Designing a nanobody against a clostridial DUF3343 protein

The target is a DUF3343 domain-containing protein from Clostridia, possibly a single domain of it, and the binder is a nanobody. Every structure and outcome described here is computed, not measured.

Target sequence: MSIRYNLYITFPSIHDVLAMEKALKSVRDTSIRFEIVPTPQSLTKSCSSCIKTDEQNKGAILEIARKTHIPVTGVYLMEDKFS

Starting nanobody: EVQLQASGGGLVQAGGSLRLSCAASGRTSSINDMAWFRQAPGKEREFVTAIILKDGVKSYTDSVKGRFTISRDNAKNTVYLEMNSLKPEDTAVYYCATLNPKPGIISLFDKDYAYWGQGTQVTVSS

Modelled complex:
């Protein structure tokens, strides 16, 4: 059984997380699945909430953040020991 | 303390291939990741690829997917970057780096990395 890794995107504030949620829901590509989750303790240098998604969505999410000027404080691939 | 030695750069024609190596020495038992970043003249340093050493999980920036392959030889404490179908825009100084010892994490942000190798120049001519 392979170890599951997920992509975690961290933001300066909850307002940025919610802005990113809105942006992701607005795109025509509805295949992007994501969750708002508590930020893992190893990544707690930012807002207490972050976005968790599949690594394959990394490019699309970063492009959306760039286009909408939503600030990102970190992008991490991390083992899913907490799901 | 960890030392990283990047090597294998050079001059190649567009469409060519190179293989970079990053050898780790010192307290290598604390390392569980290795990343490659690159910096082109006049540009900010950018994430290229990384690997988790324990389980082989990898991440690539979109512009290199399908052309670059990261791999590891844990017995030699060495990580390789095989670069195929090289383009002039791949011209950069390539750096390897490792996070401050953290299990099971890859970061795309250079500011998170604690140890850096000397760069190795890759030049791709048209």

Residues are numbered sequentially along each chain, not by an antibody scheme. In the starting model, the binder's CDR3 loop lies along a target strand, with Ile106 and Leu108 making backbone hydrogen bonds to target Leu77 and Val75. The binder's Ile105, Ser107 and Asp112 gather around target Tyr76, and its Phe109 covers target Val72 through Val75. In CDR2, Ile52, Asp55 and Val57 meet target Tyr5, while Ser59 and the framework's Tyr60 reach a target helix.

Each trial mutates the reference, meaning the best design so far. Mutations are carried forward only when a variant becomes the new reference.

Trial 1. What does glutamate in place of Asp55 do? This CDR2 aspartate rests against target Tyr5 and hydrogen-bonds to it. Prediction: computed binding is about the same. The longer glutamate only grazes target Ile3 and Tyr5, suggesting that the original hydrogen bond contributes little.

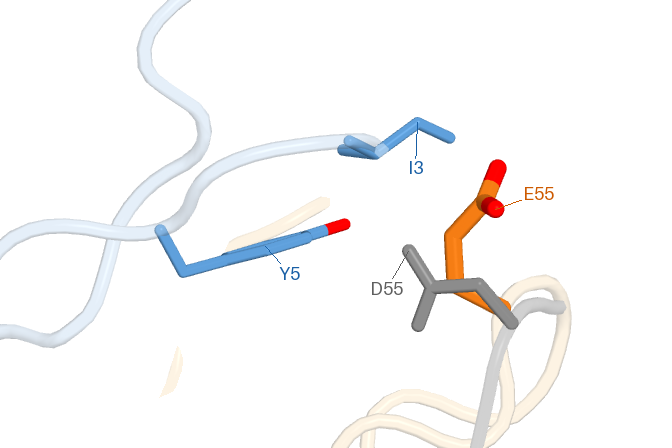
Glutamate in place of Asp55 near target Ile3 and Tyr5, with the old side chain gray, the new one orange and target residues blue. Throughout, dashed lines are the polar contacts of just the one model drawn; the text counts only contacts that most of the models share.

Trial 2. How does CDR3 respond to leucine in place of Ile106 and valine in place of Ser107? Ile106 touches target Leu77 and pairs with its backbone, while Ser107 touches target Tyr76. Prediction: the variant ranks far lower. It has no reliable pose, so contacts cannot explain the drop, and neither mutation can be singled out.

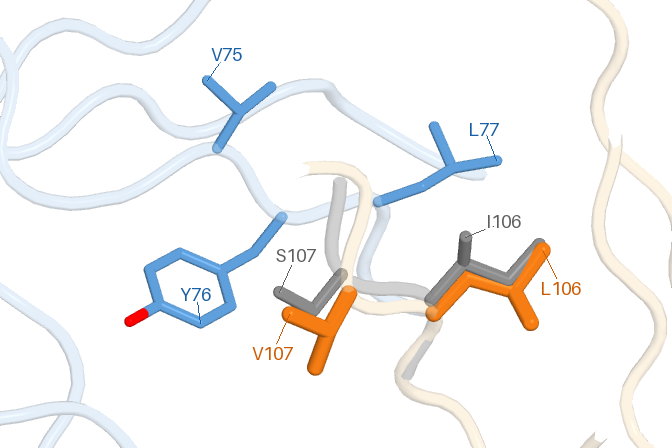
Leucine in place of Ile106 and valine in place of Ser107, with target Val75, Tyr76 and Leu77.

Trial 3. What happens with leucine in place of Phe109? The CDR3 ring spans target Val72, Thr73, Gly74 and Val75. Prediction: the ranking is essentially unchanged. Leucine keeps only the contact with target Gly74. Glycine leaves the strand's backbone exposed, and a smaller hydrophobic group may cover it adequately.

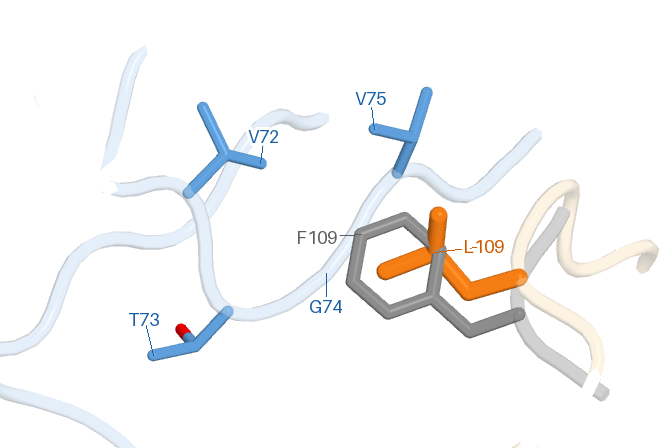
Leucine in place of Phe109, with target Val72 through Val75.

Trial 4. And what about isoleucine in place of Phe109, over the same stretch from target Val72 to Val75? Prediction: the modelled interaction is about as strong as before. Isoleucine also touches just target Gly74. Neither an aromatic ring nor a particular branching pattern seems necessary here.

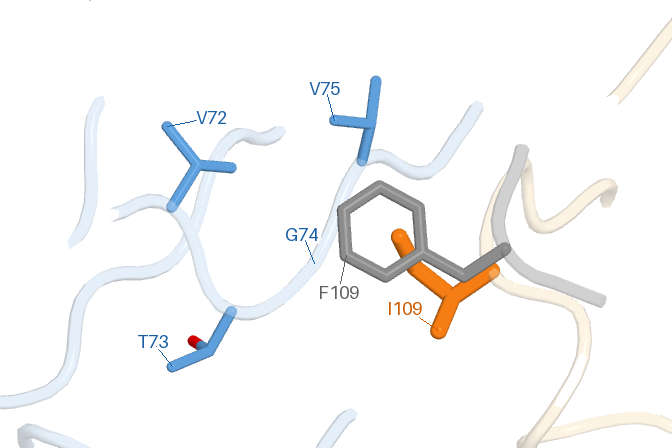
Isoleucine in place of Phe109, with target Val72 through Val75.

Trial 5. What follows from tyrosine in place of Ile52 together with aspartate in place of Ser107? Ile52 in CDR2 leans on target Tyr5, and Ser107 in CDR3 on target Tyr76. Prediction: computed binding goes down sharply. No dependable pose emerges. Extra bulk in CDR2 or a charge against the target's aromatic ring could be responsible, but the trial cannot distinguish them.

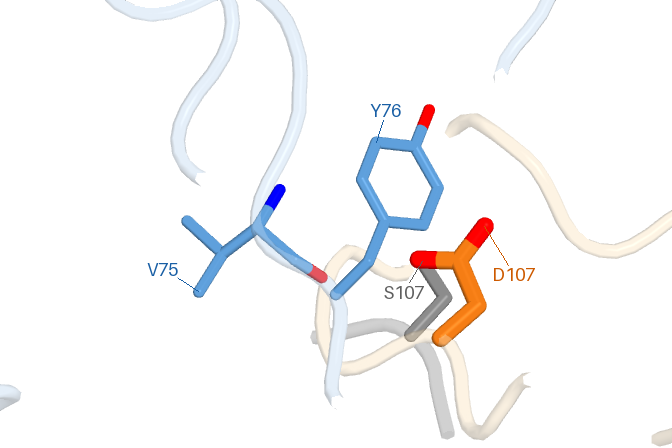
Aspartate in place of Ser107, with target Val75 and Tyr76.

Trial 6. Does isoleucine in place of Leu108 change anything? This CDR3 leucine touches target Lys58 and Val75 and pairs with the Val75 backbone. Prediction: the variant ranks about level with the reference. Isoleucine retains both interactions with Val75 but loses Lys58, while the binder's Lys54 gains a salt bridge to target Glu79. These changes may offset each other, or each may matter little.

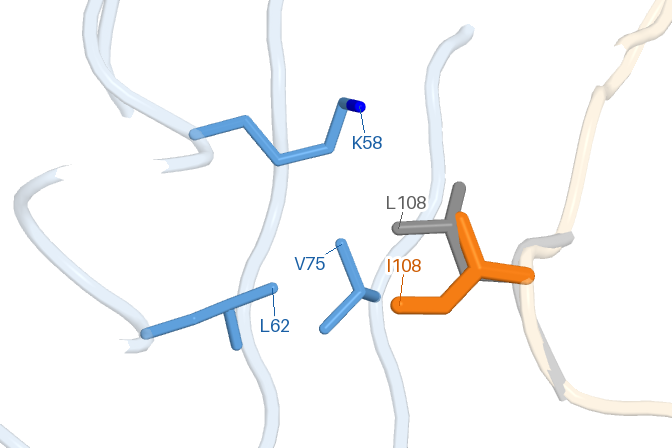
Isoleucine in place of Leu108, with target Lys58, Leu62 and Val75.

Trial 7. How does the binder fare with aspartate in place of Ser59 and asparagine in place of Asp112? Ser59 hydrogen-bonds to target Glu55 and Lys58, and Asp112 to target Tyr76. Prediction: it is expected to be a much weaker binder. Yet Asp59 forms a salt bridge with target Lys58, and Asn112 touches Tyr76 and keeps the hydrogen bond. The contacts offer no clear explanation. Possible costs include placing an acid near target Glu55 and removing the charge at binder position 112.

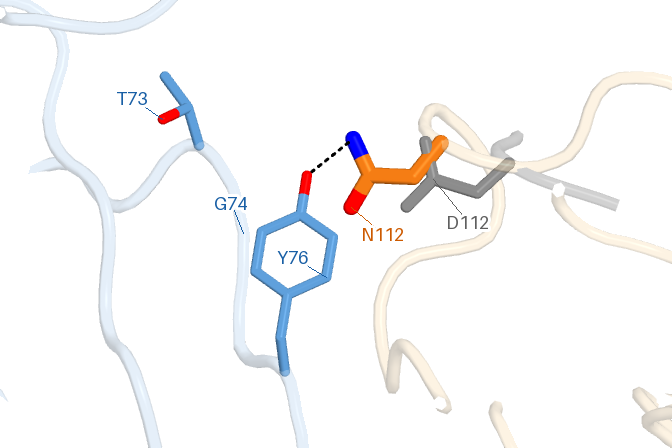
Asparagine in place of Asp112, with target Thr73, Gly74 and Tyr76.

Trial 8. What comes of aspartate in place of Pro103 and asparagine in place of Gly104? In CDR3, the proline has no consistent target contact, and the glycine only brushes target Tyr5, Leu77, Met78 and Glu79. Prediction: predicted affinity increases, and this variant becomes the reference. Asn104 nestles against target Tyr5 and Glu79, hydrogen-bonds to both and pairs with the Glu79 backbone. Asp103 lightly touches target Ser42 and Met78. Extended pairing along the strand is a plausible reason, though neither mutation is tested alone.

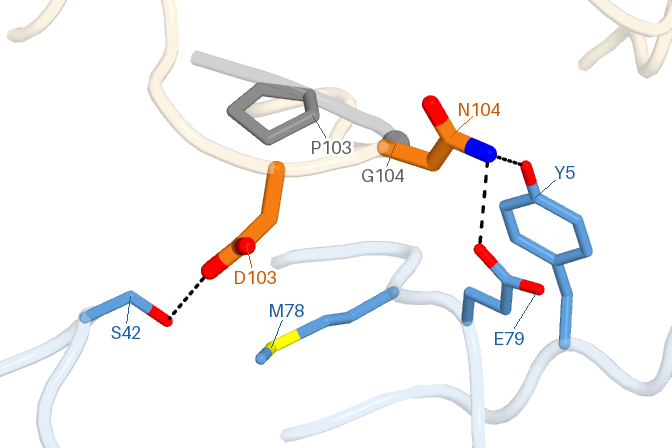
Aspartate in place of Pro103 and asparagine in place of Gly104, with target Tyr5, Ser42, Met78 and Glu79.

Trial 9. What is the effect of valine in place of Asp112? In the reference, this aspartate sits against target Tyr76 and hydrogen-bonds to it. Prediction: the modelled interaction gets much weaker. Valine still touches the tyrosine but cannot make that bond, and a new one from binder Ser107 to the target's Val75 backbone does not compensate. Since asparagine keeps the bond in trial 7 and that pair also falls, the aspartate's charge may matter too.

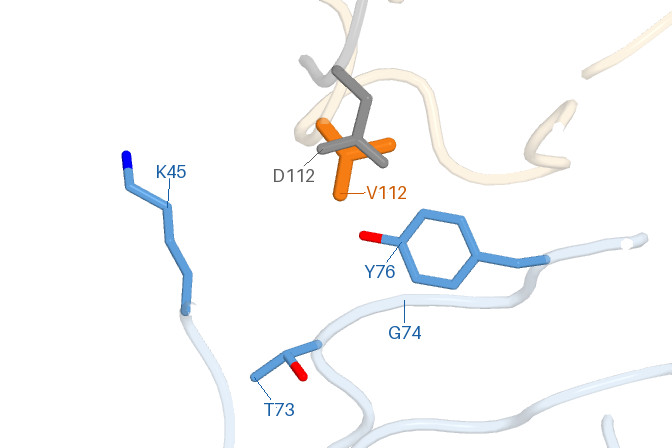
Valine in place of Asp112, with target Lys45, Thr73, Gly74 and Tyr76.

Trial 10. What about leucine in place of both Ile105 and Phe109? Ile105 now contacts target Leu43, Tyr76 and Met78, while Phe109 covers target Val72 through Val75. Prediction: computed binding holds roughly steady. Leu105 keeps the same partners, and Leu109 touches target Gly74 and Val75. Both patches seem to accept more than one hydrophobic shape.

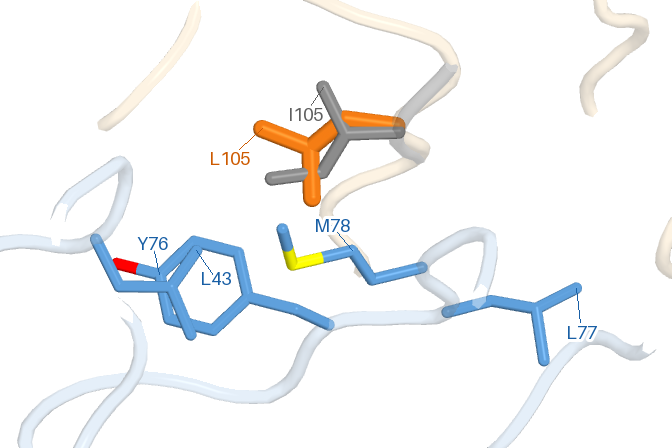
Leucine in place of Ile105, with target Leu43, Tyr76, Leu77 and Met78.

Trial 11. Where do valine in place of Asn104 and tryptophan in place of Ile106 lead? Asn104 hydrogen-bonds to target Tyr5 and Glu79, and Ile106 lies against target Leu77. Both pair with the strand's backbone. Prediction: predicted affinity decreases steeply. The binder cannot be placed with confidence. Valine lacks asparagine's polar amide and tryptophan is far bulkier than isoleucine, so either could disturb the loop.

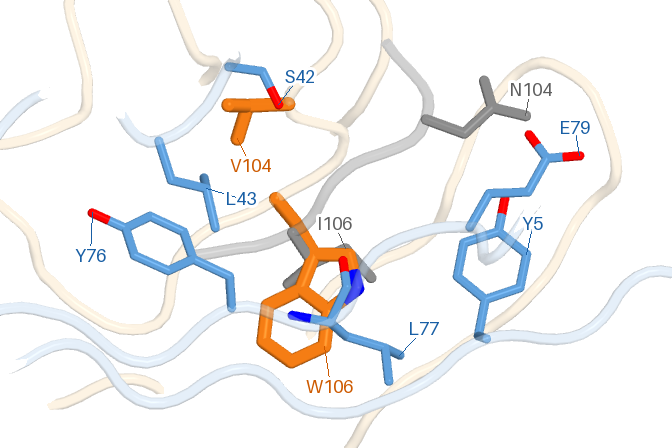
Valine in place of Asn104 and tryptophan in place of Ile106, laid onto the earlier design's pose, with target Tyr5, Tyr76, Leu77 and Glu79.

Trial 12. What results from glycine in place of Leu108 and arginine in place of Lys111? Leu108 contacts target Lys58 and Val75 and pairs with the latter's backbone, whereas Lys111, also in CDR3, just skims target Thr73. Prediction: the design ranks far lower. The pose moves, and neither new residue holds a stable contact. The binder also loses its hydrogen bonds from Tyr60 to target Lys58 and from Asn104 to target Tyr5, along with Asp112's packing against target Tyr76. Removing the leucine side chain may unseat the loop, although arginine could contribute.

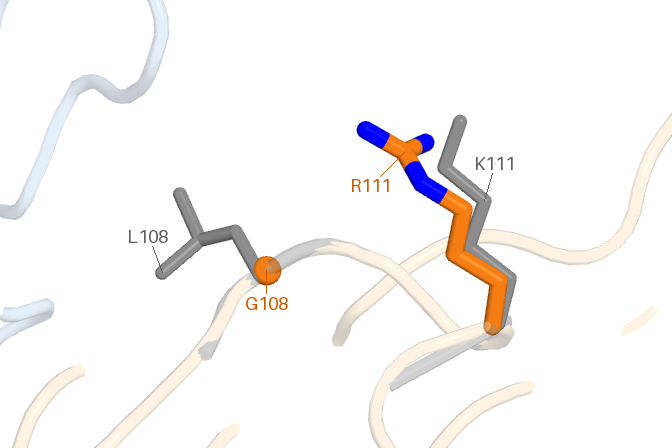
Glycine in place of Leu108 and arginine in place of Lys111, with the old binder laid onto the new pose and no target residue close enough to draw.

Trial 13. How do methionine in place of Val57 and valine in place of Ile105 compare with the reference? Val57 in CDR2 touches target Tyr5, and Ile105 touches target Leu43, Tyr76 and Met78. Prediction: the variant is expected to bind about equally well. Met57 keeps Tyr5 and reaches target Leu77, but binder Ile106 stops packing there, and the shorter Val105 loses target Leu43. Hydrophobic contact seems to be redistributed without net gain.

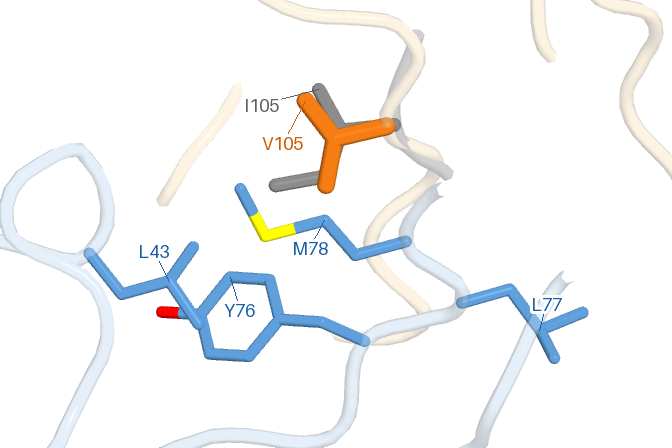
Valine in place of Ile105, with target Leu43, Tyr76, Leu77 and Met78.

Trial 14. What does tryptophan in place of Ile106 do alone? The isoleucine meets target Leu77 through both packing and backbone pairing. Prediction: computed binding goes down a long way. Tryptophan keeps both interactions, but the pose shifts and binder Leu108 loses target Lys58. The large ring probably fits only by displacing the binder, which could also account for the drop in trial 11.

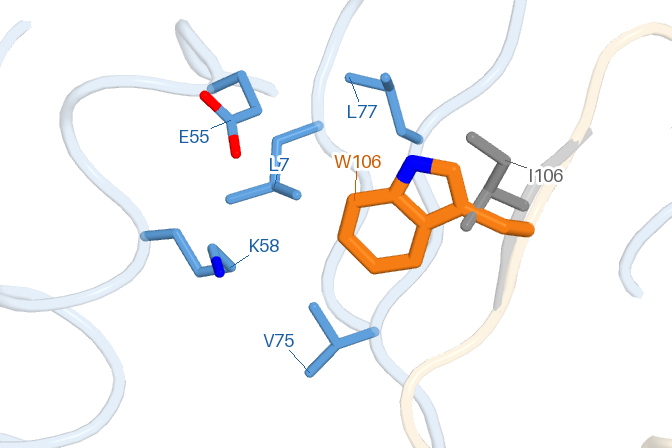
Tryptophan in place of Ile106, with target Leu7, Glu55, Lys58, Val75 and Leu77.

Trial 15. What happens with aspartate in place of Val57 and glutamine in place of Phe109? The valine rests on target Tyr5, and the phenylalanine on target Val72 through Val75. Prediction: the modelled interaction gets weaker. Asp57 touches target Ile3 and Tyr5, while Gln109 touches target Gly74 and Val75 and hydrogen-bonds to the Val75 backbone. However, the binder loses the backbone bonds from Tyr60 to target Lys58 and from Asn104 to target Glu79, and Ile105 leaves target Tyr76. One or both sites may prefer a nonpolar side chain.

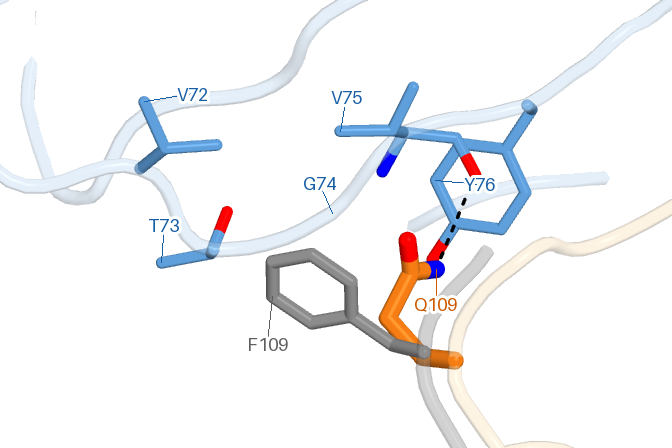
Glutamine in place of Phe109, with target Val72 through Tyr76.

Trial 16. How does tyrosine in place of Leu108 fare? The leucine lies between target Lys58 on the helix and Val75 on the strand, pairing with the Val75 backbone. Prediction: computed binding goes up, and the tyrosine joins the reference. It keeps those interactions and adds target Leu7, Tyr76 and Leu77. The ring probably fills this largely hydrophobic space more completely, outweighing the loss of the backbone bond from binder Tyr60 to target Lys58.

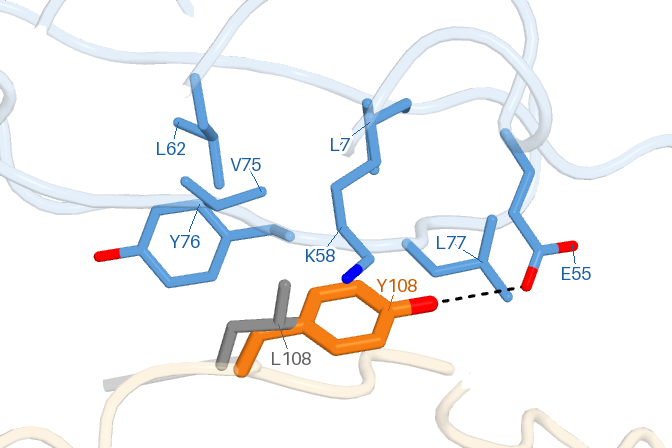
Tyrosine in place of Leu108, with target Leu7, Lys58, Val75, Tyr76 and Leu77.

Trial 17. What about leucine in place of Ser107, which sits against target Tyr76? Prediction: predicted affinity stays about where it is. Leucine touches the same tyrosine and finds no other partner, while binder Asp55 loses its packing against target Tyr5. The position apparently has room for a larger side chain but gains nothing from it.

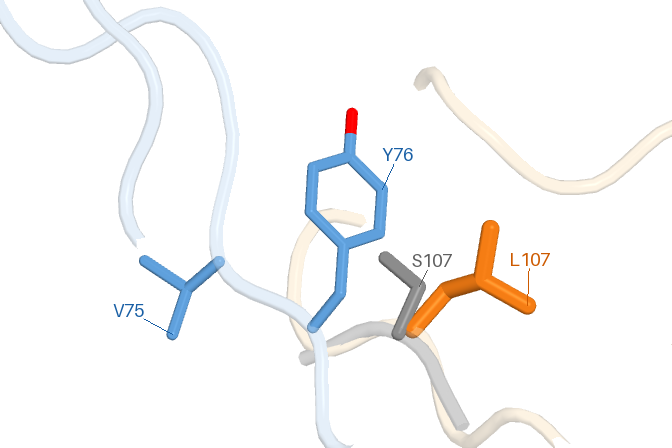
Leucine in place of Ser107, with target Val75 and Tyr76.

Trial 18. What follows from alanine in place of Ser107 and phenylalanine in place of Tyr108? The serine touches target Tyr76. The tyrosine contacts target Leu7, Lys58 and Val75 through Leu77, with a backbone bond to Val75. Prediction: the variant is expected to be a stronger binder and becomes the reference. Both residues keep the same partners, so the contacts do not explain the gain. Each mutation removes a hydroxyl, which may lower the cost of shedding water on binding, but their shares are unknown.

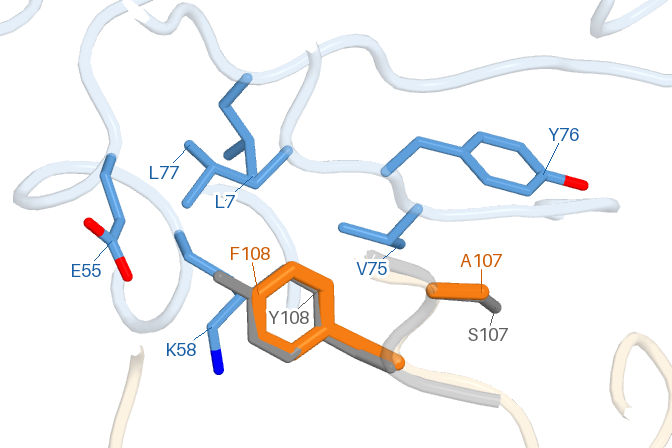
Alanine in place of Ser107 and phenylalanine in place of Tyr108, with target Leu7, Lys58, Val75, Tyr76 and Leu77.

Trial 19. What is the effect of tryptophan in place of Asp103 and glutamine in place of Phe108? Asp103 now forms a salt bridge with target Lys81, while Phe108 lies among target Leu7, Lys58 and Val75 through Leu77. Prediction: the variant ranks far lower. Trp103 touches target Ser42, and the salt bridge is gone. Gln108 hydrogen-bonds to target Lys58 and keeps its packing and backbone bond with Val75, but loses the other partners. Binder Asn104 also loses its hydrogen bond to target Tyr5. The missing charge pair and the reduced hydrophobic packing may both contribute.

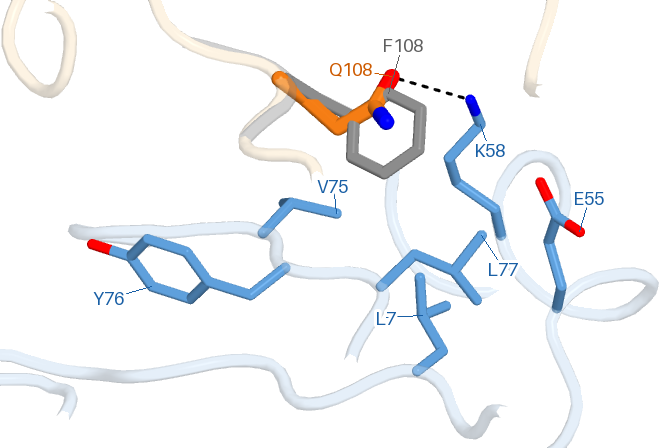
Glutamine in place of Phe108, with target Leu7, Lys58, Val75, Tyr76 and Leu77.

The best design overall comes from trial 18. It carries aspartate in place of Pro103, asparagine in place of Gly104, alanine in place of Ser107 and phenylalanine in place of Leu108. Its predicted affinity is far higher than that of the starting design, and its interface is modelled with confidence.

Final nanobody: EVQLQASGGGLVQAGGSLRLSCAASGRTSSINDMAWFRQAPGKEREFVTAIILKDGVKSYTDSVKGRFTISRDNAKNTVYLEMNSLKPEDTAVYYCATLNPKDNIIAFFDKDYAYWGQGTQVTVSS

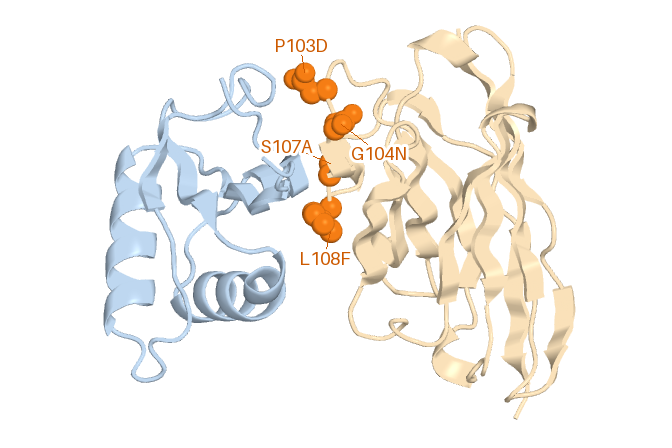
The whole final complex, with the target pale blue, the binder pale orange and side chains that differ from the start as orange spheres.

The predictions favor a CDR3 that follows the target strand, with binder positions 104, 106 and 108 pairing with the backbone of target Glu79, Leu77 and Val75. At binder position 108 they favor an aromatic ring reaching target Leu7, Lys58 and Leu77. They favor keeping the binder's Ile106 against target Leu77 and its Asp112 bonded to target Tyr76. The binder's Asp103 and Asn104, introduced as a pair, supply an acid for target Lys81 and an amide for target Tyr5 and Glu79.

Binder positions 105 and 109 accept several hydrophobic side chains. Position 107 tolerates serine or leucine, with alanine in the best design. In CDR2, the models keep the binder's Asp55 and Val57 against target Tyr5, and its Ser59 bonded to target Glu55.

The clearest things to avoid, by these predictions, are tryptophan at binder position 106 and valine at 112, each costly alone. Glycine or glutamine at 108, and aspartate at 57 combined with glutamine at 109, also look unfavorable, though that evidence comes only from paired mutations.